Editing an antibody against nitrogen regulatory protein P-II

The target is bacterial nitrogen regulatory protein P-II: MNEIKLHPLKKLEIILQGEHREFATDLLDRAGVKGYTIIGNLSGKGAHGMYEGHLMFNEDDVLIMIIAAVPPSLFDSLLEGFLPFFEAHSGVILVSDIQVGRLVKFMG

The starting antibody Fv, numbered sequentially along each chain: VH: QVQLQQSGAELAKPGASVNLSCKASGYTFTNVFMHWVKQRPGQGLEWIGYIYVKYGFISYNQQFKDKATLTADKSSSTAYMQLSRLTYEDSSVYYCARRELILFPNEQLSEVWGTGTTVTVSS VL: DVLMTQIPLSLPVSLGDQASISCRSSQNLRLTETLTRLEWYLQKPGQSPKLLIYKASNRASGVPDRFSGSGSGTDFTLKISRVEAEDLGVYYCFQRGYAPYTFGSGTKLEIK

Structure prediction before any mutation:
Amino acid sequence: MNEIKLHPLKKLEIILQGEHREFATDLLDRAGVKGYTIIGNLSGKGAHGMYEGHLMFNEDDVLIMIIAAVPPSLFDSLLEGFLPFFEAHSGVILVSDIQVGRLVKFMG
Amino acid sequence: QVQLQQSGAELAKPGASVNLSCKASGYTFTNVFMHWVKQRPGQGLEWIGYIYVKYGFISYNQQFKDKATLTADKSSSTAYMQLSRLTYEDSSVYYCARRELILFPNEQLSEVWGTGTTVTVSS
Amino acid sequence: DVLMTQIPLSLPVSLGDQASISCRSSQNLRLTETLTRLEWYLQKPGQSPKLLIYKASNRASGVPDRFSGSGSGTDFTLKISRVEAEDLGVYYCFQRGYAPYTFGSGTKLEIK
């Protein structure tokens, strides 16, 4: 750890139905977020039955999670962009403060 | 530079429907919220709802959910609000307001209002 | 629905006076440490509303610095340090923290 420079970032975990993937990735791309990871085919339980998407039989109807580490300077803008989605559709955005190390020792 | 052209005044009978339009000019229409607001004569402002044009996401004030229907047509850069089952209480000025969500660092919010469409419901 | 209470309902002033308008929300409008979903609008006679303040304290583009917004999660104030004739009209606070979004009842700023 002392040999790795840590960078403070916000981690976003965005849980939504797969049919809305393009909205979420478009917003991240437009904000200048350089990368994100999509975890598909989720199951779980929510207060309003968000797990009903698990009963659907195509990939657009299942829950996904999009994980992105973003600079804090972009966070308010990203949150403003996601708020109308979560007013109209089920889903959640989980936010944590993280530090990310760049592993310069990794052999390329 | 951005302007919102609202449709002309509407005169309708109770029970009818009217379609109000709000056409944006000046640049891309798709990455905006189009809000609709009601103002009865001599009264304050009531938020009706919005549509996020690119993906058609809609949020309604519950009081208007059975009264108003919001749509948008990206190809014509026009947002629409249909008011149904009109009553005298629907006589008002109706505004559209465009709120751009530009995700550039340090950019201020952009919001443009139309000049309003007067709807008069009389028998 | 979130109730937005404005005080006063009418505010007679002389030009050059300071003016202060209060708005109280029945719900906390602070979404994050940096994001409070409270706005102020001015509707001049015969015109559409115009955004003055967003995020409780940020002036919209083109709004003079004599307008300032402040507030906590439920209690908000709009101040005009030196009223000019173009400032006359009805001021509304507006919350976007909870759907349905709601306006206050308005405060009419008018000449004594």

All structures and binding effects here are computed estimates that only experiments could confirm.

The first mutant carries L:T34->S and ranks about the same as the starting design. (L: and H: mark the binder's light and heavy chains; residues without a prefix are the target's.) In CDR-L1, L:T34 forms a hydrogen bond to D76. Serine keeps the hydroxyl and the bond, so the methyl group of threonine seems dispensable. The starting design remains the running best.

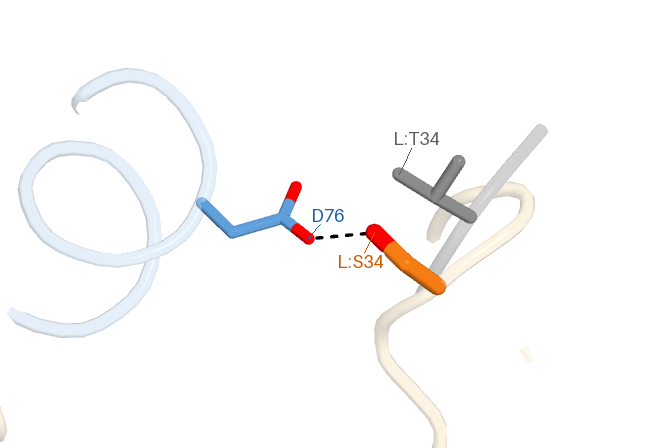
L:T34->S beside D76, with the old side chain in gray, the new one in orange and target residues in blue. These views use one predicted model apiece and draw its polar contacts as dashes; the text follows the consensus of the predictions, so the two can differ.

With H:F57->M, in CDR-H2, predicted binding is essentially unchanged. The phenylalanine rests against F23, F85 and H89, and methionine reaches the same residues. A flexible nonpolar chain can apparently stand in for a ring on this largely aromatic patch. The edit is not kept.

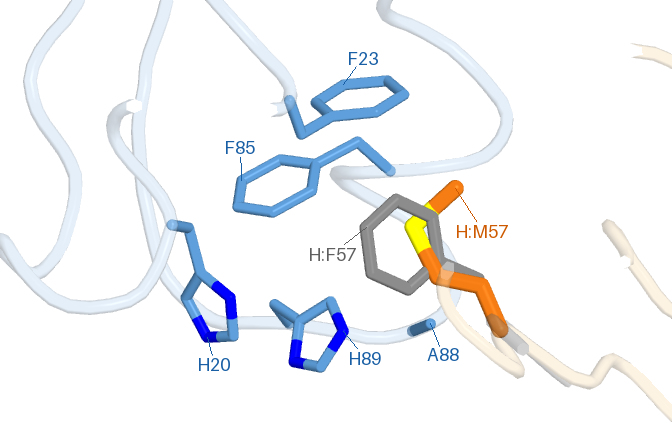
H:F57->M with target residues H20, F23, F85, A88 and H89.

H:F33->W enlarges a ring in CDR-H1, and the modelled interface neither improves nor deteriorates. Both rings lie against P84. Elsewhere, CDR-H3 gains contacts with S77 and R30 while H:N31 loses its hydrogen bond to R30. The extra bulk brings no net benefit, and phenylalanine stays.

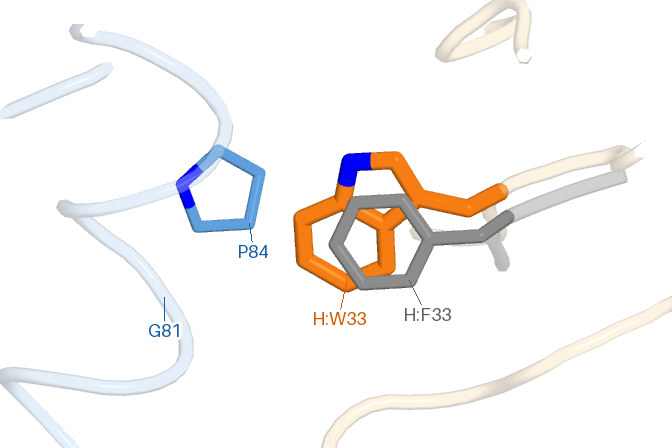
H:F33->W with target residues G81 and P84.

At the same position, H:F33->D is also computed to be neutral. Aspartate is short and charged, and it only grazes P84. Since the ring can be given up at no evident cost, its contact with the proline probably contributes little in this design. The running best is unchanged.

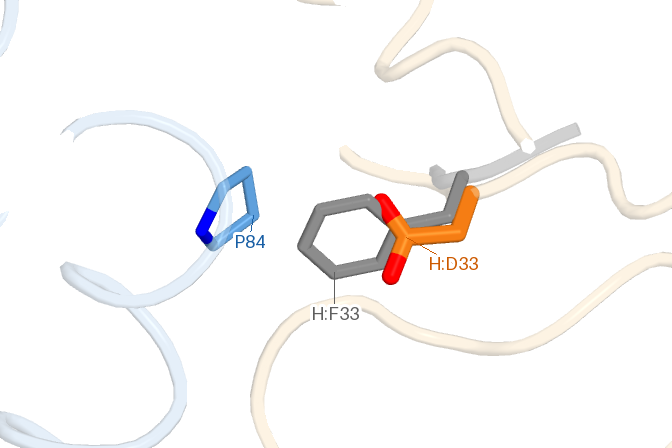
H:F33->D with target residue P84.

The mutant H:L101->K, in CDR-H3, is predicted to bind worse. The leucine sits against G81, where the lack of a side chain lets a partner come close to the target helix. The lysine mutant cannot be placed reliably on the target, so its contacts are unknown. Plausibly, a long chain with a full positive charge is hard to accommodate near the nonpolar F23 and L27. The edit is discarded.

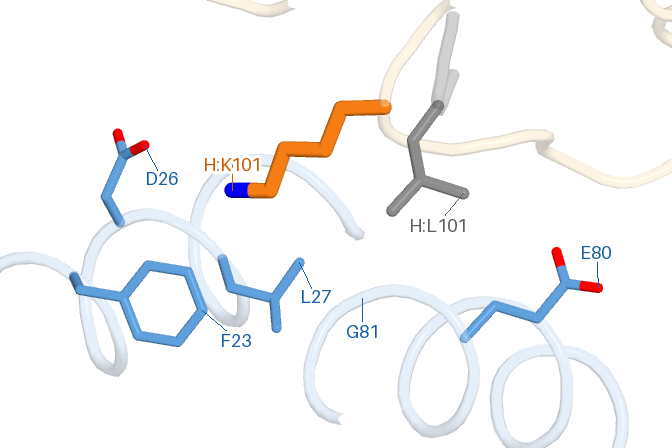
H:L101->K with target residues F23, D26, L27, E80 and G81.

For L:L35->K, in CDR-L1, the modelled interface deteriorates sharply. The leucine lies against E80, and one might expect a lysine there to form a salt bridge, but no dependable bound arrangement emerges. E80 already pairs with L:R37, so lysine may crowd that positive charge while giving up the leucine's nonpolar packing. A nearby acid is not reason enough to add a base, and leucine is retained.

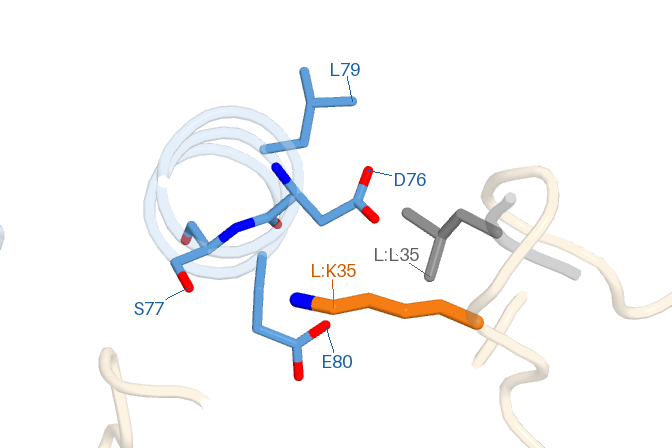
L:L35->K with target residues D76, S77, L79 and E80.

Back in CDR-H2, H:Y55->L is expected to reduce affinity. Tyrosine does double duty here: its ring meets F23 and its hydroxyl can supply the hydrogen bond to D26. The mutant's position on the target is uncertain, but leucine has neither ring nor hydroxyl, which is a likely cause. Which loss matters more cannot be told from this edit. The starting design is still the running best.

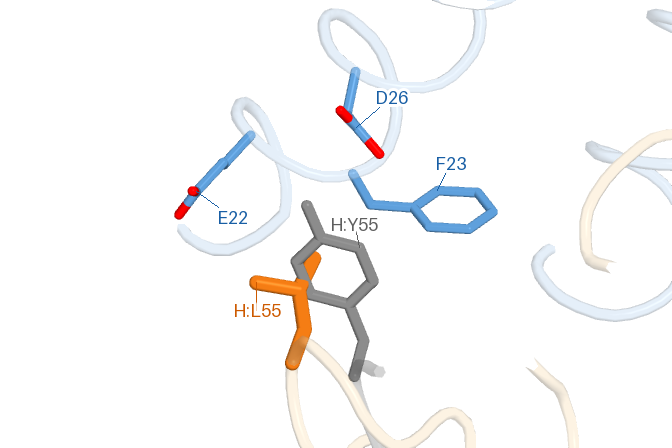
H:Y55->L with target residues E22, F23 and D26.

H:F104->L, in CDR-H3, ranks higher. The phenylalanine has no consistent contact with the target, whereas leucine settles against A31. Its neighbors gain as well: H:I102 reaches A31, H:L101 reaches F23, and H:Y55 forms a hydrogen bond to the backbone of E22, although H:N31 loses its packing against R30. The smaller, branched side chain may let the loop sit closer to this helical, partly nonpolar surface. This mutant becomes the running best.

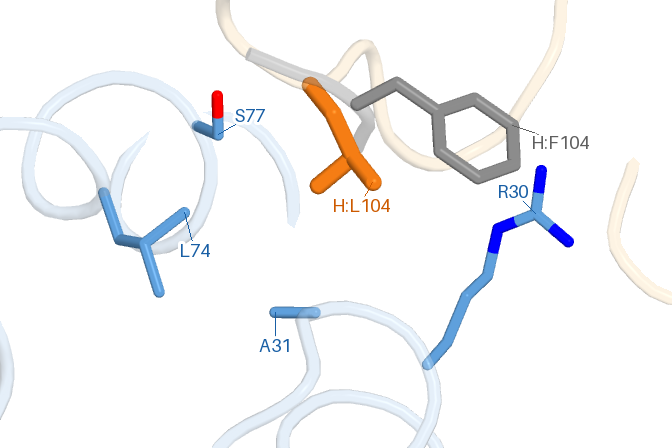
H:F104->L with target residues R30, A31, L74 and S77.

Added to that design, H:L101->H is computed to be favorable. Leucine now touches F23, L27 and G81. Histidine preserves all of this and adds hydrogen bonds to R30 and the backbone of G81, while H:Y50 loses its bond to the backbone of P84. Compare the earlier lysine, which is also polar but long and charged. Histidine is flat and often neutral, with ring nitrogens that can donate or accept hydrogen bonds, so it probably suits a site that needs both packing and polar pairing. The edit joins H:F104->L in the running best.

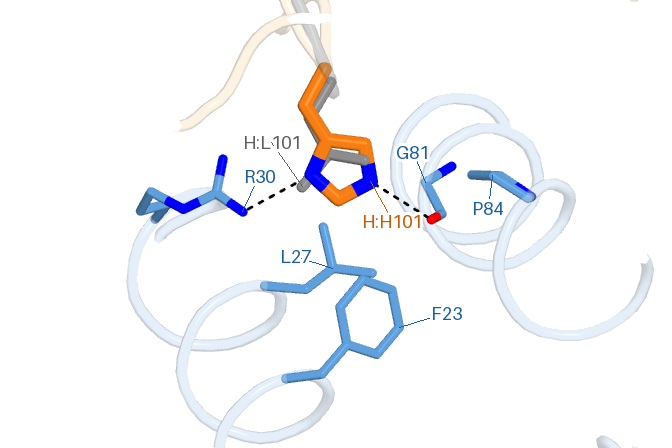
H:L101->H with target residues F23, L27, R30, G81 and P84.

One position along, H:I102->L leaves the ranking about where it is. Isoleucine covers L27, R30 and A31, and leucine does likewise while also reaching S77. Meanwhile, H:N31 loses its hydrogen bond to R30 and L:R37 its packing against E80. The site seems to accept either branching pattern, and isoleucine stays.

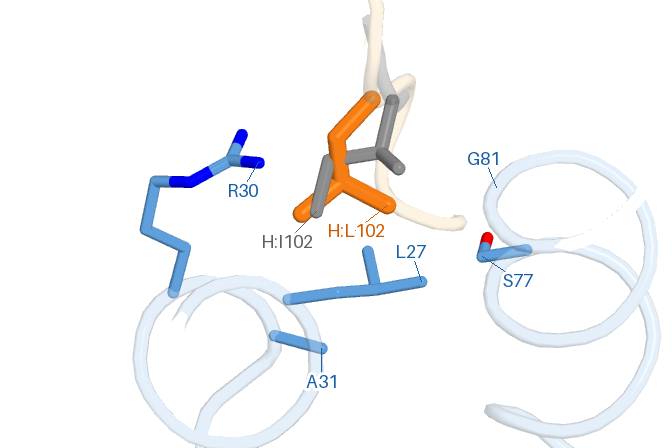
H:I102->L with target residues L27, R30, A31, S77 and G81.

In CDR-L3, L:Y101->N is expected to have little effect on affinity. The tyrosine forms a hydrogen bond to E87, while the shorter asparagine makes no lasting contact. That bond may be worth little, as is common where water can take a partner's place. The edit is not carried forward.

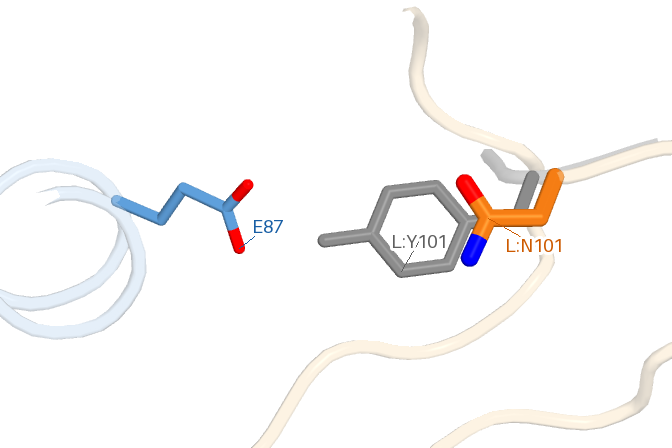
L:Y101->N with target residue E87.

The mutant H:Y50->M, in CDR-H2, is predicted to bind about as well as the running best. The tyrosine's hydrogen bond to E87 gives way to methionine packing against P84, and L:A99 comes into contact with E87. Either these changes offset each other or, again, a bond to E87 counts for little. Tyrosine is retained.

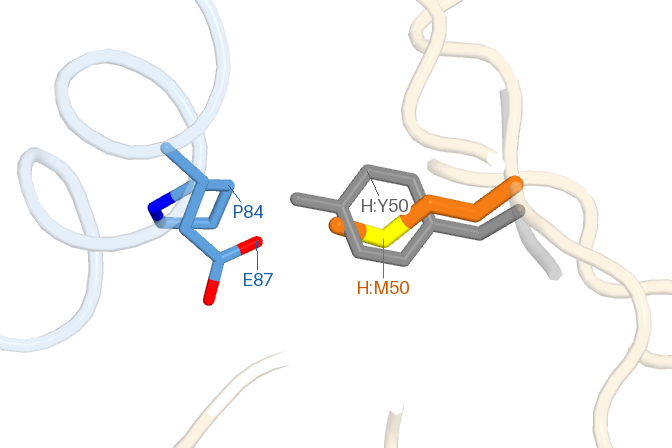
H:Y50->M with target residues P84 and E87.

L:A99->T, in CDR-L3, is computed to make no real difference. Alanine only brushes E87, and the larger threonine makes fuller contact with it. Adding contact at this glutamate thus seems to matter as little as removing it. The running best stands.

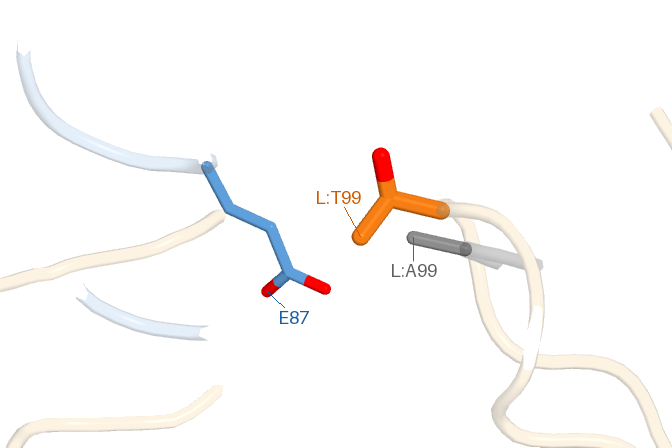
L:A99->T with target residue E87.

With H:F33->M, in CDR-H1, the modelled interface improves. Methionine lies against P84 just as phenylalanine does, so the contacts do not explain the gain. A flexible nonpolar chain may fit the proline more closely than a rigid ring or a short acid. However, tryptophan and aspartate were tried before the CDR-H3 edits, so the comparison is imperfect. The edit is kept.

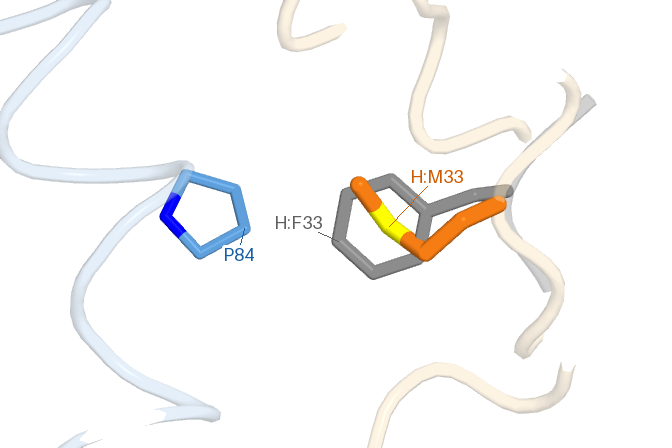
H:F33->M with target residue P84.

The best design overall combines H:F104->L, H:L101->H and H:F33->M. It is predicted to bind far better than the starting design, and its interface is modelled with confidence.

Its sequences are: VH: QVQLQQSGAELAKPGASVNLSCKASGYTFTNVMMHWVKQRPGQGLEWIGYIYVKYGFISYNQQFKDKATLTADKSSSTAYMQLSRLTYEDSSVYYCARREHILLPNEQLSEVWGTGTTVTVSS VL: DVLMTQIPLSLPVSLGDQASISCRSSQNLRLTETLTRLEWYLQKPGQSPKLLIYKASNRASGVPDRFSGSGSGTDFTLKISRVEAEDLGVYYCFQRGYAPYTFGSGTKLEIK

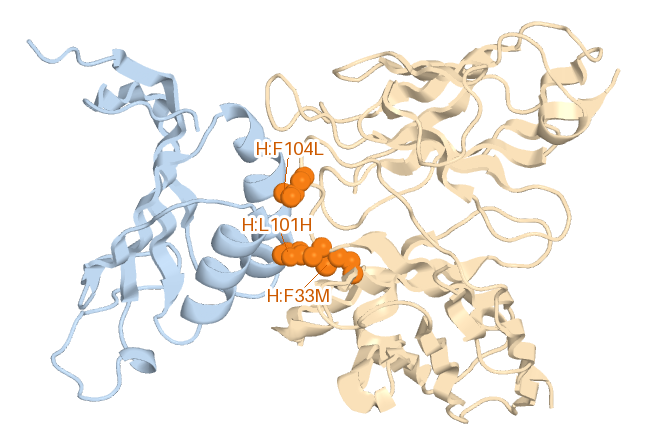
The whole final complex, with the target in pale blue, the binder in pale orange and the side chains that differ from the start as orange spheres.

For this mostly helical site, the predictions favor close nonpolar packing with well-placed hydrogen bonds. In CDR-H3, they favor histidine at H:101, which packs against F23, L27 and G81 while bonding to R30 and the G81 backbone. Beside it, they favor isoleucine or leucine at H:102 and leucine at H:104 to cover the surface around A31. Methionine is preferred at H:33, against P84. Tyrosine is worth keeping at H:55, between F23 and D26, and H:57 accepts phenylalanine or methionine.

The acidic residues have polar partners in the final model: D26 forms a salt bridge with H:K54, E80 with L:R37 and L:K55, and D76 accepts hydrogen bonds from L:T32 and L:T34. Of these partners, only L:T34 was varied, and serine serves equally well. Edits around E87 offer little either way. The predictions argue against lysine at H:101, against trading the H:55 tyrosine for leucine, and most strongly against replacing the leucine at L:35 with lysine.